Side-chain swaps in a minibinder for a DUF4145 protein

The target is a DUF4145 domain-containing protein from Actinomycetes, possibly a single domain of it.

Target sequence: MLRASRVLFADPGVAATALRATVERFLTSEGISATRPSGQFRNAHERIKEWRDTDPDRPAVADLFFAVKWLGNVGTHEDSDLTTMEVLDGARVLDEAFHRLFTGPDIDAQARTINAAKGPSRQP

Starting binder sequence: DFYAVVRLQILQASGGSGVSPELIEEAKKEARDDIKELEKKAKKDPKRAKKIRRFIKFIRDIIA

The predicted pose of the binder on its target:
């Protein structure tokens, strides 16, 4: 924590750009690379939209990726005044996106249980 | 708290000047622990297992 804070304090813009790059590397791992199979370039915003549109359960998580992208865009501005705390907020947003995708509770199953019971499920 | 891959990416982006190799190796070790936890979750949740294993591959490619 102290070591990561020291790096973020030295150059929050670099850290924000790294967060955006992490989203881009994740999108590449999902098959949505910066270069389409046709050879055409697609920017980070288009890539997140395409990833979102592949699965109807993705829009809320896509909003988290968009937020990280915007923070990274600010970080590349030559006169960026991003603070360490703003970049840490971006890291928390990215982490939450990964948790929702891969380790969060099955919200659909919870909703089905509530709807079936017409209320909270209170089983011992 | 958050996945070590997030911290590792920040460290690697900054690592050309002034970032300790020890910090990078620590983050890689923590990312391997994250992978072990994700493998457990994939076994417990067959519906998400395929998605979880894709995320494991993403992390593994970064720490390789």

Nothing here has been tested at the bench: the structures and all changes in binding are a model's predictions.

The first variant carries L38M in the binder's second helix, where Leu38 only grazes the target's Thr103. It scores level with the starting design, which remains the incumbent. The flexible methionine settles against Thr103, and the binder's Arg48 adds a hydrogen bond to the backbone of target Phe102, but these peripheral gains seem to count for little.

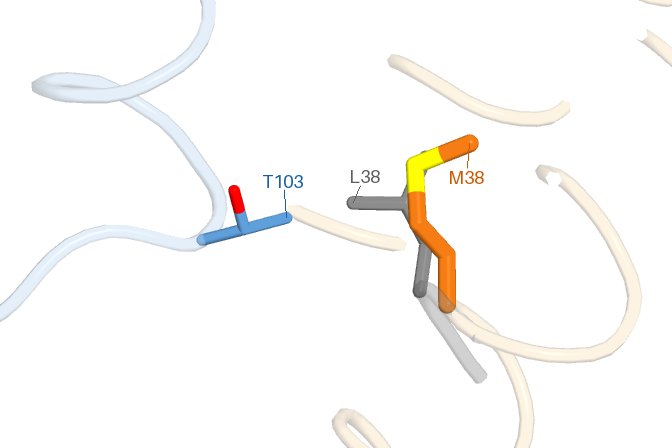
L38M beside target Thr103, with the old side chain gray, the new one orange and the target's residues blue. The close-ups each come from a single predicted structure, whose polar contacts are dashed; the description keeps to bonds found in a majority of the models.

V5A+A13I alters the first helix, where Val5 brushes the target's Phe98 and Ala13 rests on its Ala18. This variant ranks worse and is dropped. Ala5 makes no lasting contact, Ile13 finds no partner beyond Ala18, and the binder's Val6 loses target Ala91, although the backbone of binder Asp61 gains a hydrogen bond to target Arg25. A bulky isoleucine may hold the helix slightly off the surface, but the two swaps cannot be judged separately.

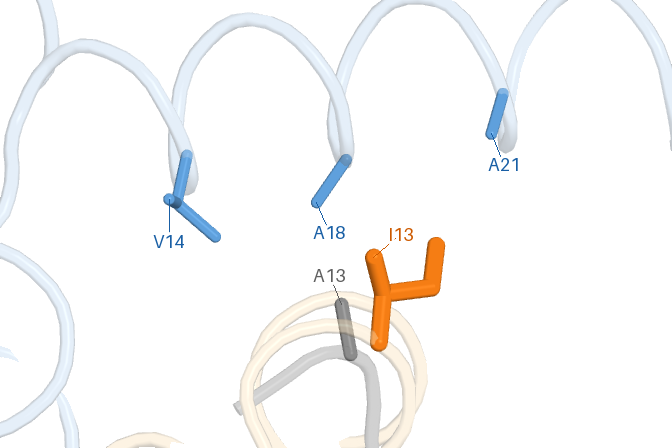
A13I with target Val14, Ala18 and Ala21.

F55S replaces a ring in the third helix that lies against the target's Phe98 and Phe102. The variant is expected to be a weaker binder and is not kept. Ser55 reaches only Phe102, and the pose shifts: the binder's Phe2 leaves target Ala91 for Phe98 and His99, while binder Tyr3 loses target Phe98 and Thr103. A small polar side chain probably cannot fill the space beside these aromatic rings.

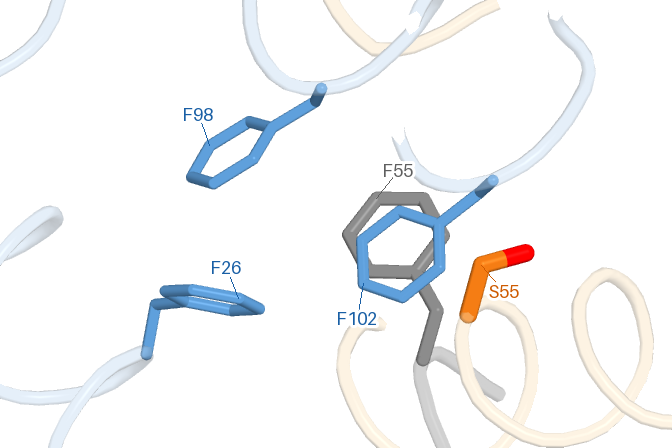
F55S with target Phe26, Phe98 and Phe102.

Leu11, in the binder's first helix, makes glancing contact with the target's Val7. With L11F the design scores below the incumbent. The phenylalanine finds no regular partner on the target, so its larger surface apparently goes unused, though so small a change in contacts does not fully explain the decline.

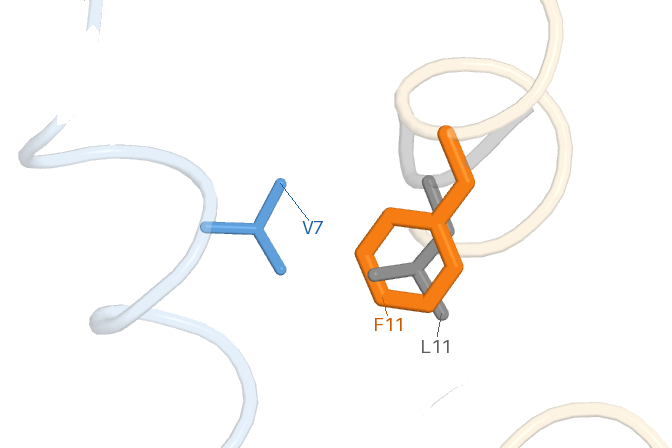
L11F near target Val7.

Y3H changes a well-connected residue in the first helix. Tyr3 leans on the target's Phe98 and His99, and hydrogen-bonds to Thr103 and, through its backbone, to Asp95. The ranking hardly moves, and the incumbent stays. His3 gives up Phe98, His99 and Thr103, but keeps the backbone bond and adds its own hydrogen bond and close contact with Asp95. The new polar pairing may make up for the lost aromatic packing.

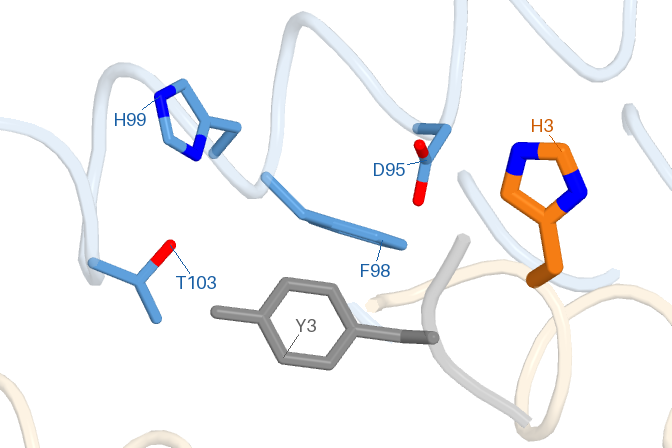
Y3H with target Asp95, Phe98, His99 and Thr103.

V6P falls near the start of the same helix, where Val6 meets the target's Ala91, Leu94 and Phe98. By the model, this variant is about as likely to bind as the incumbent and does not replace it. Pro6 keeps Ala91 and Leu94 but loses Phe98, and the binder's Phe2, Tyr3 and Ile62 slip from target Ala91, Thr103 and Arg25, respectively. Proline is largely nonpolar and is easiest to accommodate near a helix's beginning, which may explain the tolerance.

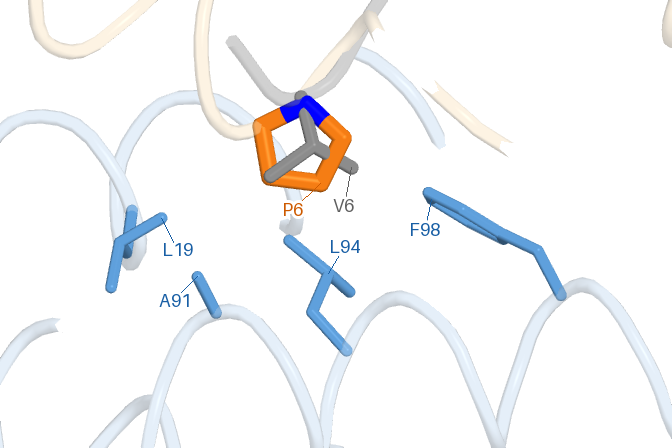
V6P with target Leu19, Ala91, Leu94 and Phe98.

In K41L+F55Y, the binder exchanges a second-helix lysine lying along target Thr103 and the ring that meets target Phe98 and Phe102. The variant ranks far worse, and the model cannot place it reliably on the target. Tyrosine might push a hydroxyl into a nonpolar site without a hydrogen-bond partner, while leucine removes a charge and shortens the reach of position 41. Either could be responsible.

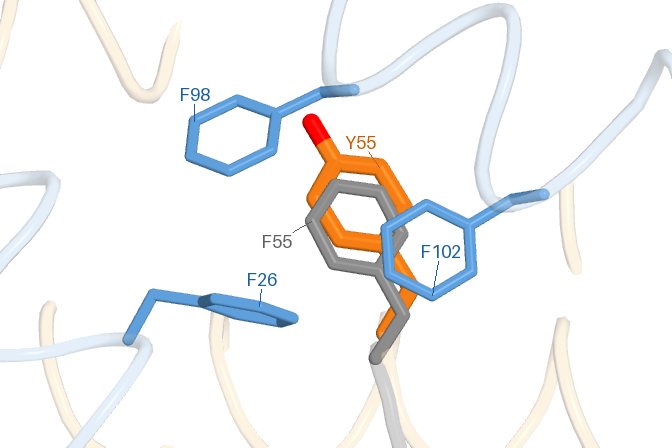
F55Y with target Phe26, Phe98 and Phe102.

L11R+R54Q moves a positive charge from the third helix to the first. Leu11 skims the target's Val7, while Arg54 forms a salt bridge with its Glu30 and lies near the like charge of its Arg58. The design scores far below the incumbent, with no dependable binding arrangement. Glutamine would ease the repulsion but forfeit the salt bridge, and arginine may be a poor neighbor for Val7. Their separate costs are unknown.

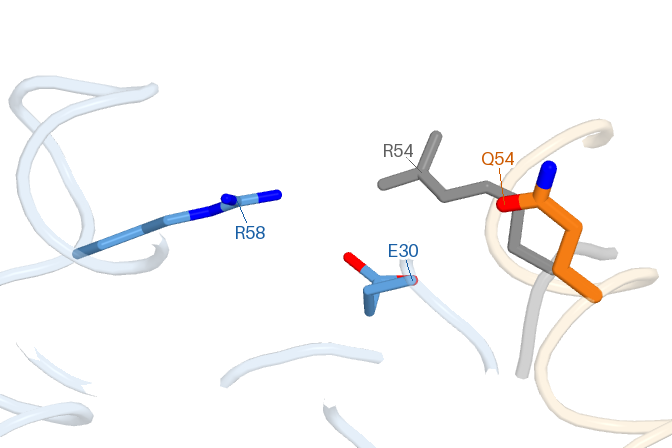
R54Q with target Glu30 and Arg58.

Y3D+I10F takes away the tyrosine that engages target Asp95, Phe98, His99 and Thr103, along with an isoleucine nestled among target Leu8, Ala15 and Leu19. A much weaker binder is predicted, and its position on the target is too uncertain for contacts to be read. Aspartate would bring a negative charge close to Asp95, and a rigid ring could crowd the isoleucine's niche. Both are plausible causes, and neither swap is kept.

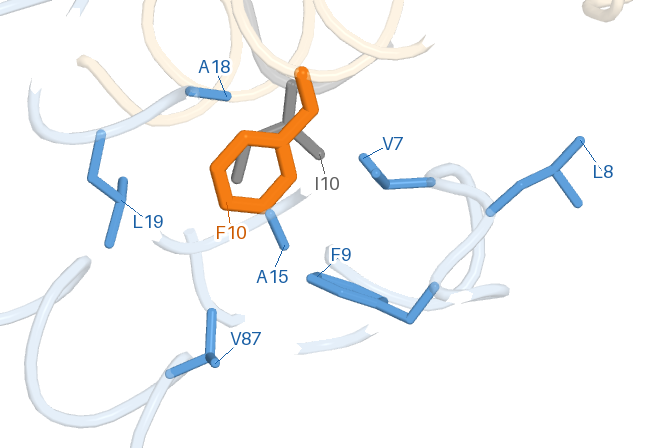
I10F with target Val7, Leu8, Phe9, Ala15, Ala18, Leu19 and Val87.

E26K reverses the charge of a second-helix glutamate that forms a salt bridge with the target's Arg3. The result ranks alongside the incumbent, still the starting design. Lys26 has no stable contact with the target, and the binder's Tyr3 loses its hydrogen bond to target Thr103. The salt bridge seems dispensable, as ion pairs exposed to water often are.

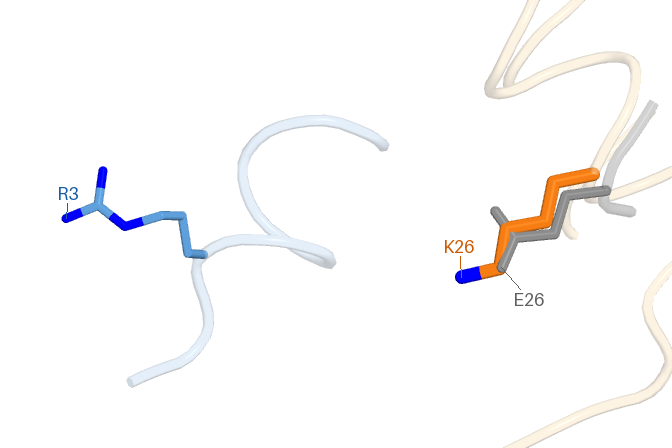
E26K near target Arg3.

V6I+I62E alters both ends of the binder. Val6 sits against the target's Ala91, Leu94 and Phe98, and Ile62, in the third helix, against its Arg25. The variant is expected to be a stronger binder and becomes the incumbent. Ile6 keeps the valine's partners and extends to Asp95, while Glu62 still lies along Arg25 and now forms a salt bridge with it. The binder's Phe58 loses touch with target Phe98. Fuller packing and complementary charge could each help, but the credit belongs to the pair.

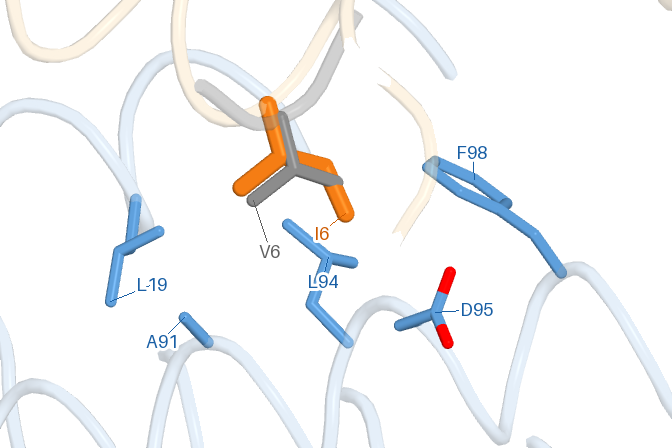
V6I with target Leu19, Ala91, Leu94, Asp95 and Phe98.

On this background, D1S changes the binder's first residue, which has only faint contact with the target's Met1 and Arg3. It ranks better and is carried forward. Ser1 hydrogen-bonds to target Asp95, and the binder's Lys41 gains contact with target Phe102. The likely advantage is that a neutral hydrogen-bond donor can approach a carboxylate that would repel aspartate.

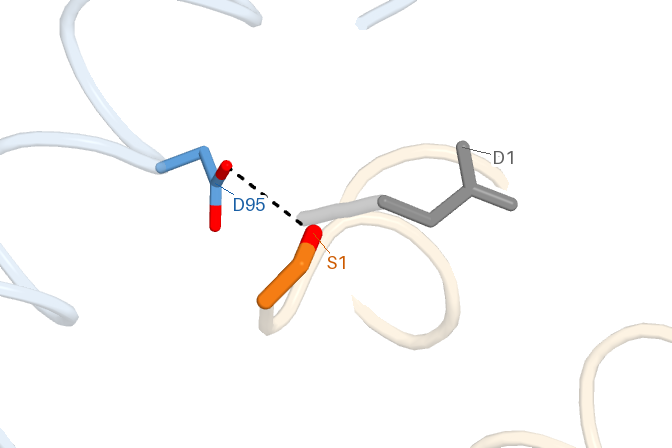
D1S beside target Asp95, with the old binder laid onto the new pose.

F2L+Y3S removes neighboring rings that now sit differently than at the start. Phe2 lies on the target's Phe98, His99 and Thr103 and bonds to Asp95 through its backbone, while Tyr3 touches target Leu2 and Asp95. The variant scores on a par with the incumbent and is set aside. Leu2 of the binder rests on Ala91 and Asp95, Ser3 bonds to Asp95 through both backbone and side chain, and binder Lys41 loses target Phe102. This end of the binder appears to have more than one workable way of holding Asp95.

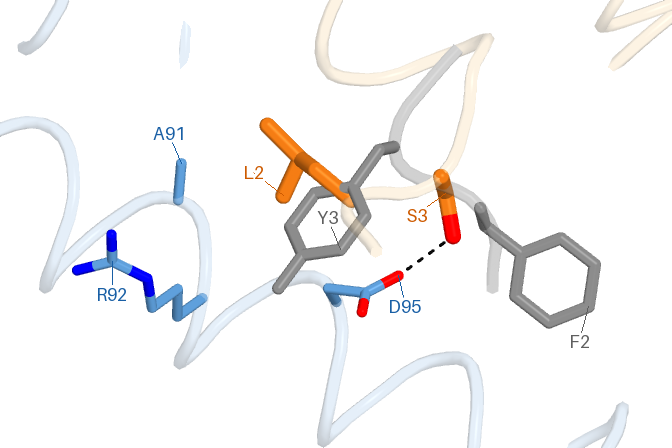
F2L+Y3S with target Ala91, Arg92 and Asp95, the old binder laid onto the new pose.

Q9E puts a charge on a first-helix residue that hydrogen-bonds to the target's Arg25. By the model, the variant is less likely to bind, and Gln9 stays. Glu9 does form a salt bridge with Arg25 and touches Thr22, and the binder's Ile10 and Phe58 gain contacts with target Ala18 and Arg25. However, binder Glu62 no longer nestles against Arg25, and Lys41 and Lys51 lose their links to target Phe102 and Leu101. With Glu62 already present, another carboxylate may compete for the same arginine.

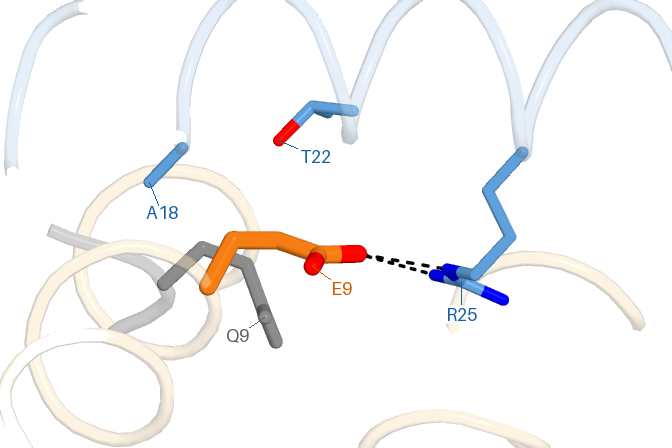
Q9E with target Ala18, Thr22 and Arg25.

S17R lies in the loop after the binder's first helix, where Ser17 has no persistent contact with the target. It scores above the incumbent and takes its place. Arg17 makes a backbone-to-backbone hydrogen bond with target Leu8. Nearby, the binder's Ser14 bonds to the backbone of target Ala10 and Asp11, and its Gly15 pairs backbones with Ala10. Since the bond at position 17 does not use the side chain, arginine probably acts indirectly, favoring a loop shape that matches the target's loop.

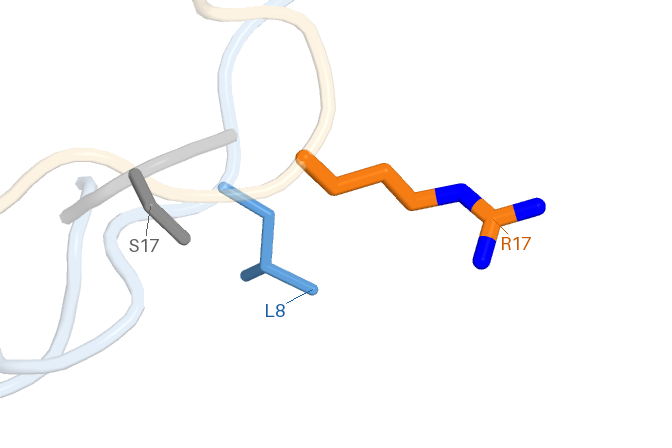
S17R beside target Leu8, with the old binder laid onto the new pose.

F55M substitutes a flexible nonpolar chain for the ring that now contacts the target's Phe26, Phe98 and Phe102. The design ranks far worse and is discarded. Met55 keeps Phe98 and Phe102 but misses Phe26. Although the binder's Arg48 gains target Thr103, its Phe2 loses that residue, and its Ser14 loses target Phe9 and the bond to Ala10. Taken with the serine variant, this suggests that the site needs the size and flat shape of phenylalanine as well as a nonpolar surface.

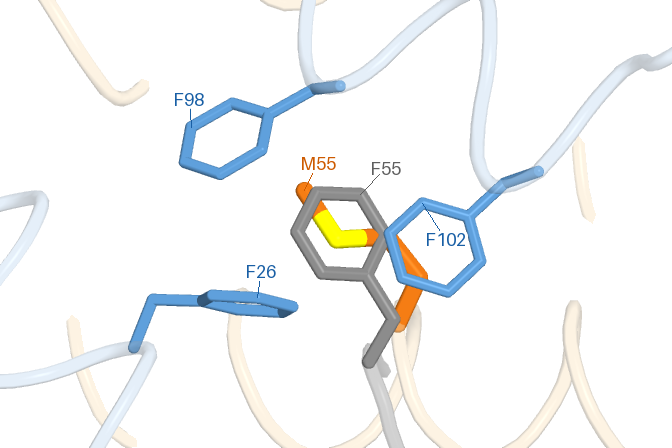
F55M with target Phe26, Phe98 and Phe102.

V19I enlarges a binder loop residue that lightly touches the target's Val7. The variant is predicted to bind more weakly, so the incumbent stands. Ile19 has no consistent target contact, and the binder's Ser14 loses target Phe9 and its hydrogen bonds to Ala10 and Asp11. The extra bulk may disturb the loop shape on which those contacts depend.

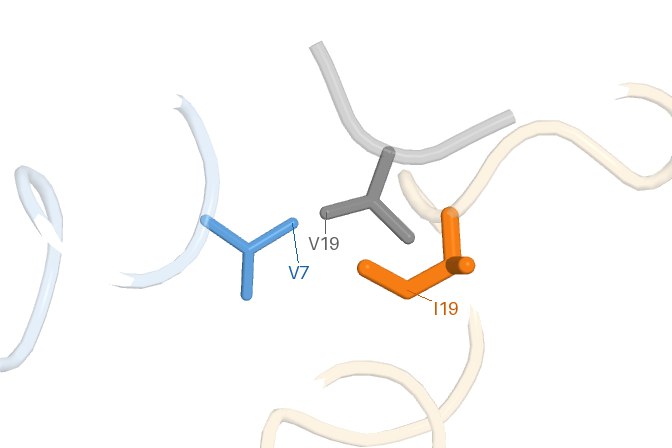
V19I near target Val7, with the old binder laid onto the new pose.

The best design overall carries D1S+V6I+S17R+I62E. It ranks far better than the start, and its interface is predicted with confidence.

Final binder sequence: SFYAVIRLQILQASGGRGVSPELIEEAKKEARDDIKELEKKAKKDPKRAKKIRRFIKFIRDEIA

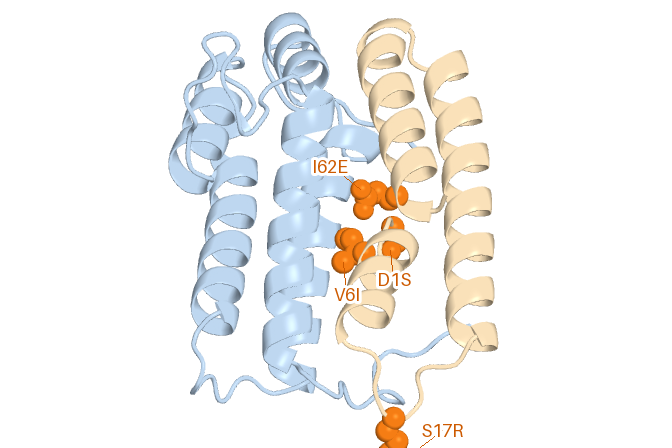
The whole final complex, with the target pale blue, the binder pale orange and the side chains that differ from the start as orange spheres.

The predictions favor a binder that covers the target's nonpolar helical surface with closely fitted side chains. Phe55 is the clearest requirement, meeting target Phe26, Phe98 and Phe102, with binder Phe58 alongside. In the first helix, Ile6 lies against target Ala91, Leu94 and Phe98, and Ile10 against Phe9, Ala15 and Leu19. Compact nonpolar residues appear to suit both places, although neither isoleucine has been tested in isolation.

Around this core, the model favors specific polar partners. Target Asp95 is best approached by neutral hydrogen-bond donors such as Ser1, with some freedom at binder positions 2 and 3. Target Arg25 is served by the charged Glu62 together with the neutral Gln9, and target Glu30 by Arg54. The target's loop from Leu8 to Asp11 offers backbone hydrogen bonds, which Ser14, Gly15 and Arg17 take up.

The predictions argue against replacing Phe55, adding a carboxylate at position 9 when Glu62 is present, or enlarging Leu11 or Val19. Evidence from paired swaps also counsels caution with extra bulk at positions 10 and 13, an acid at position 3 and the removal of Arg54.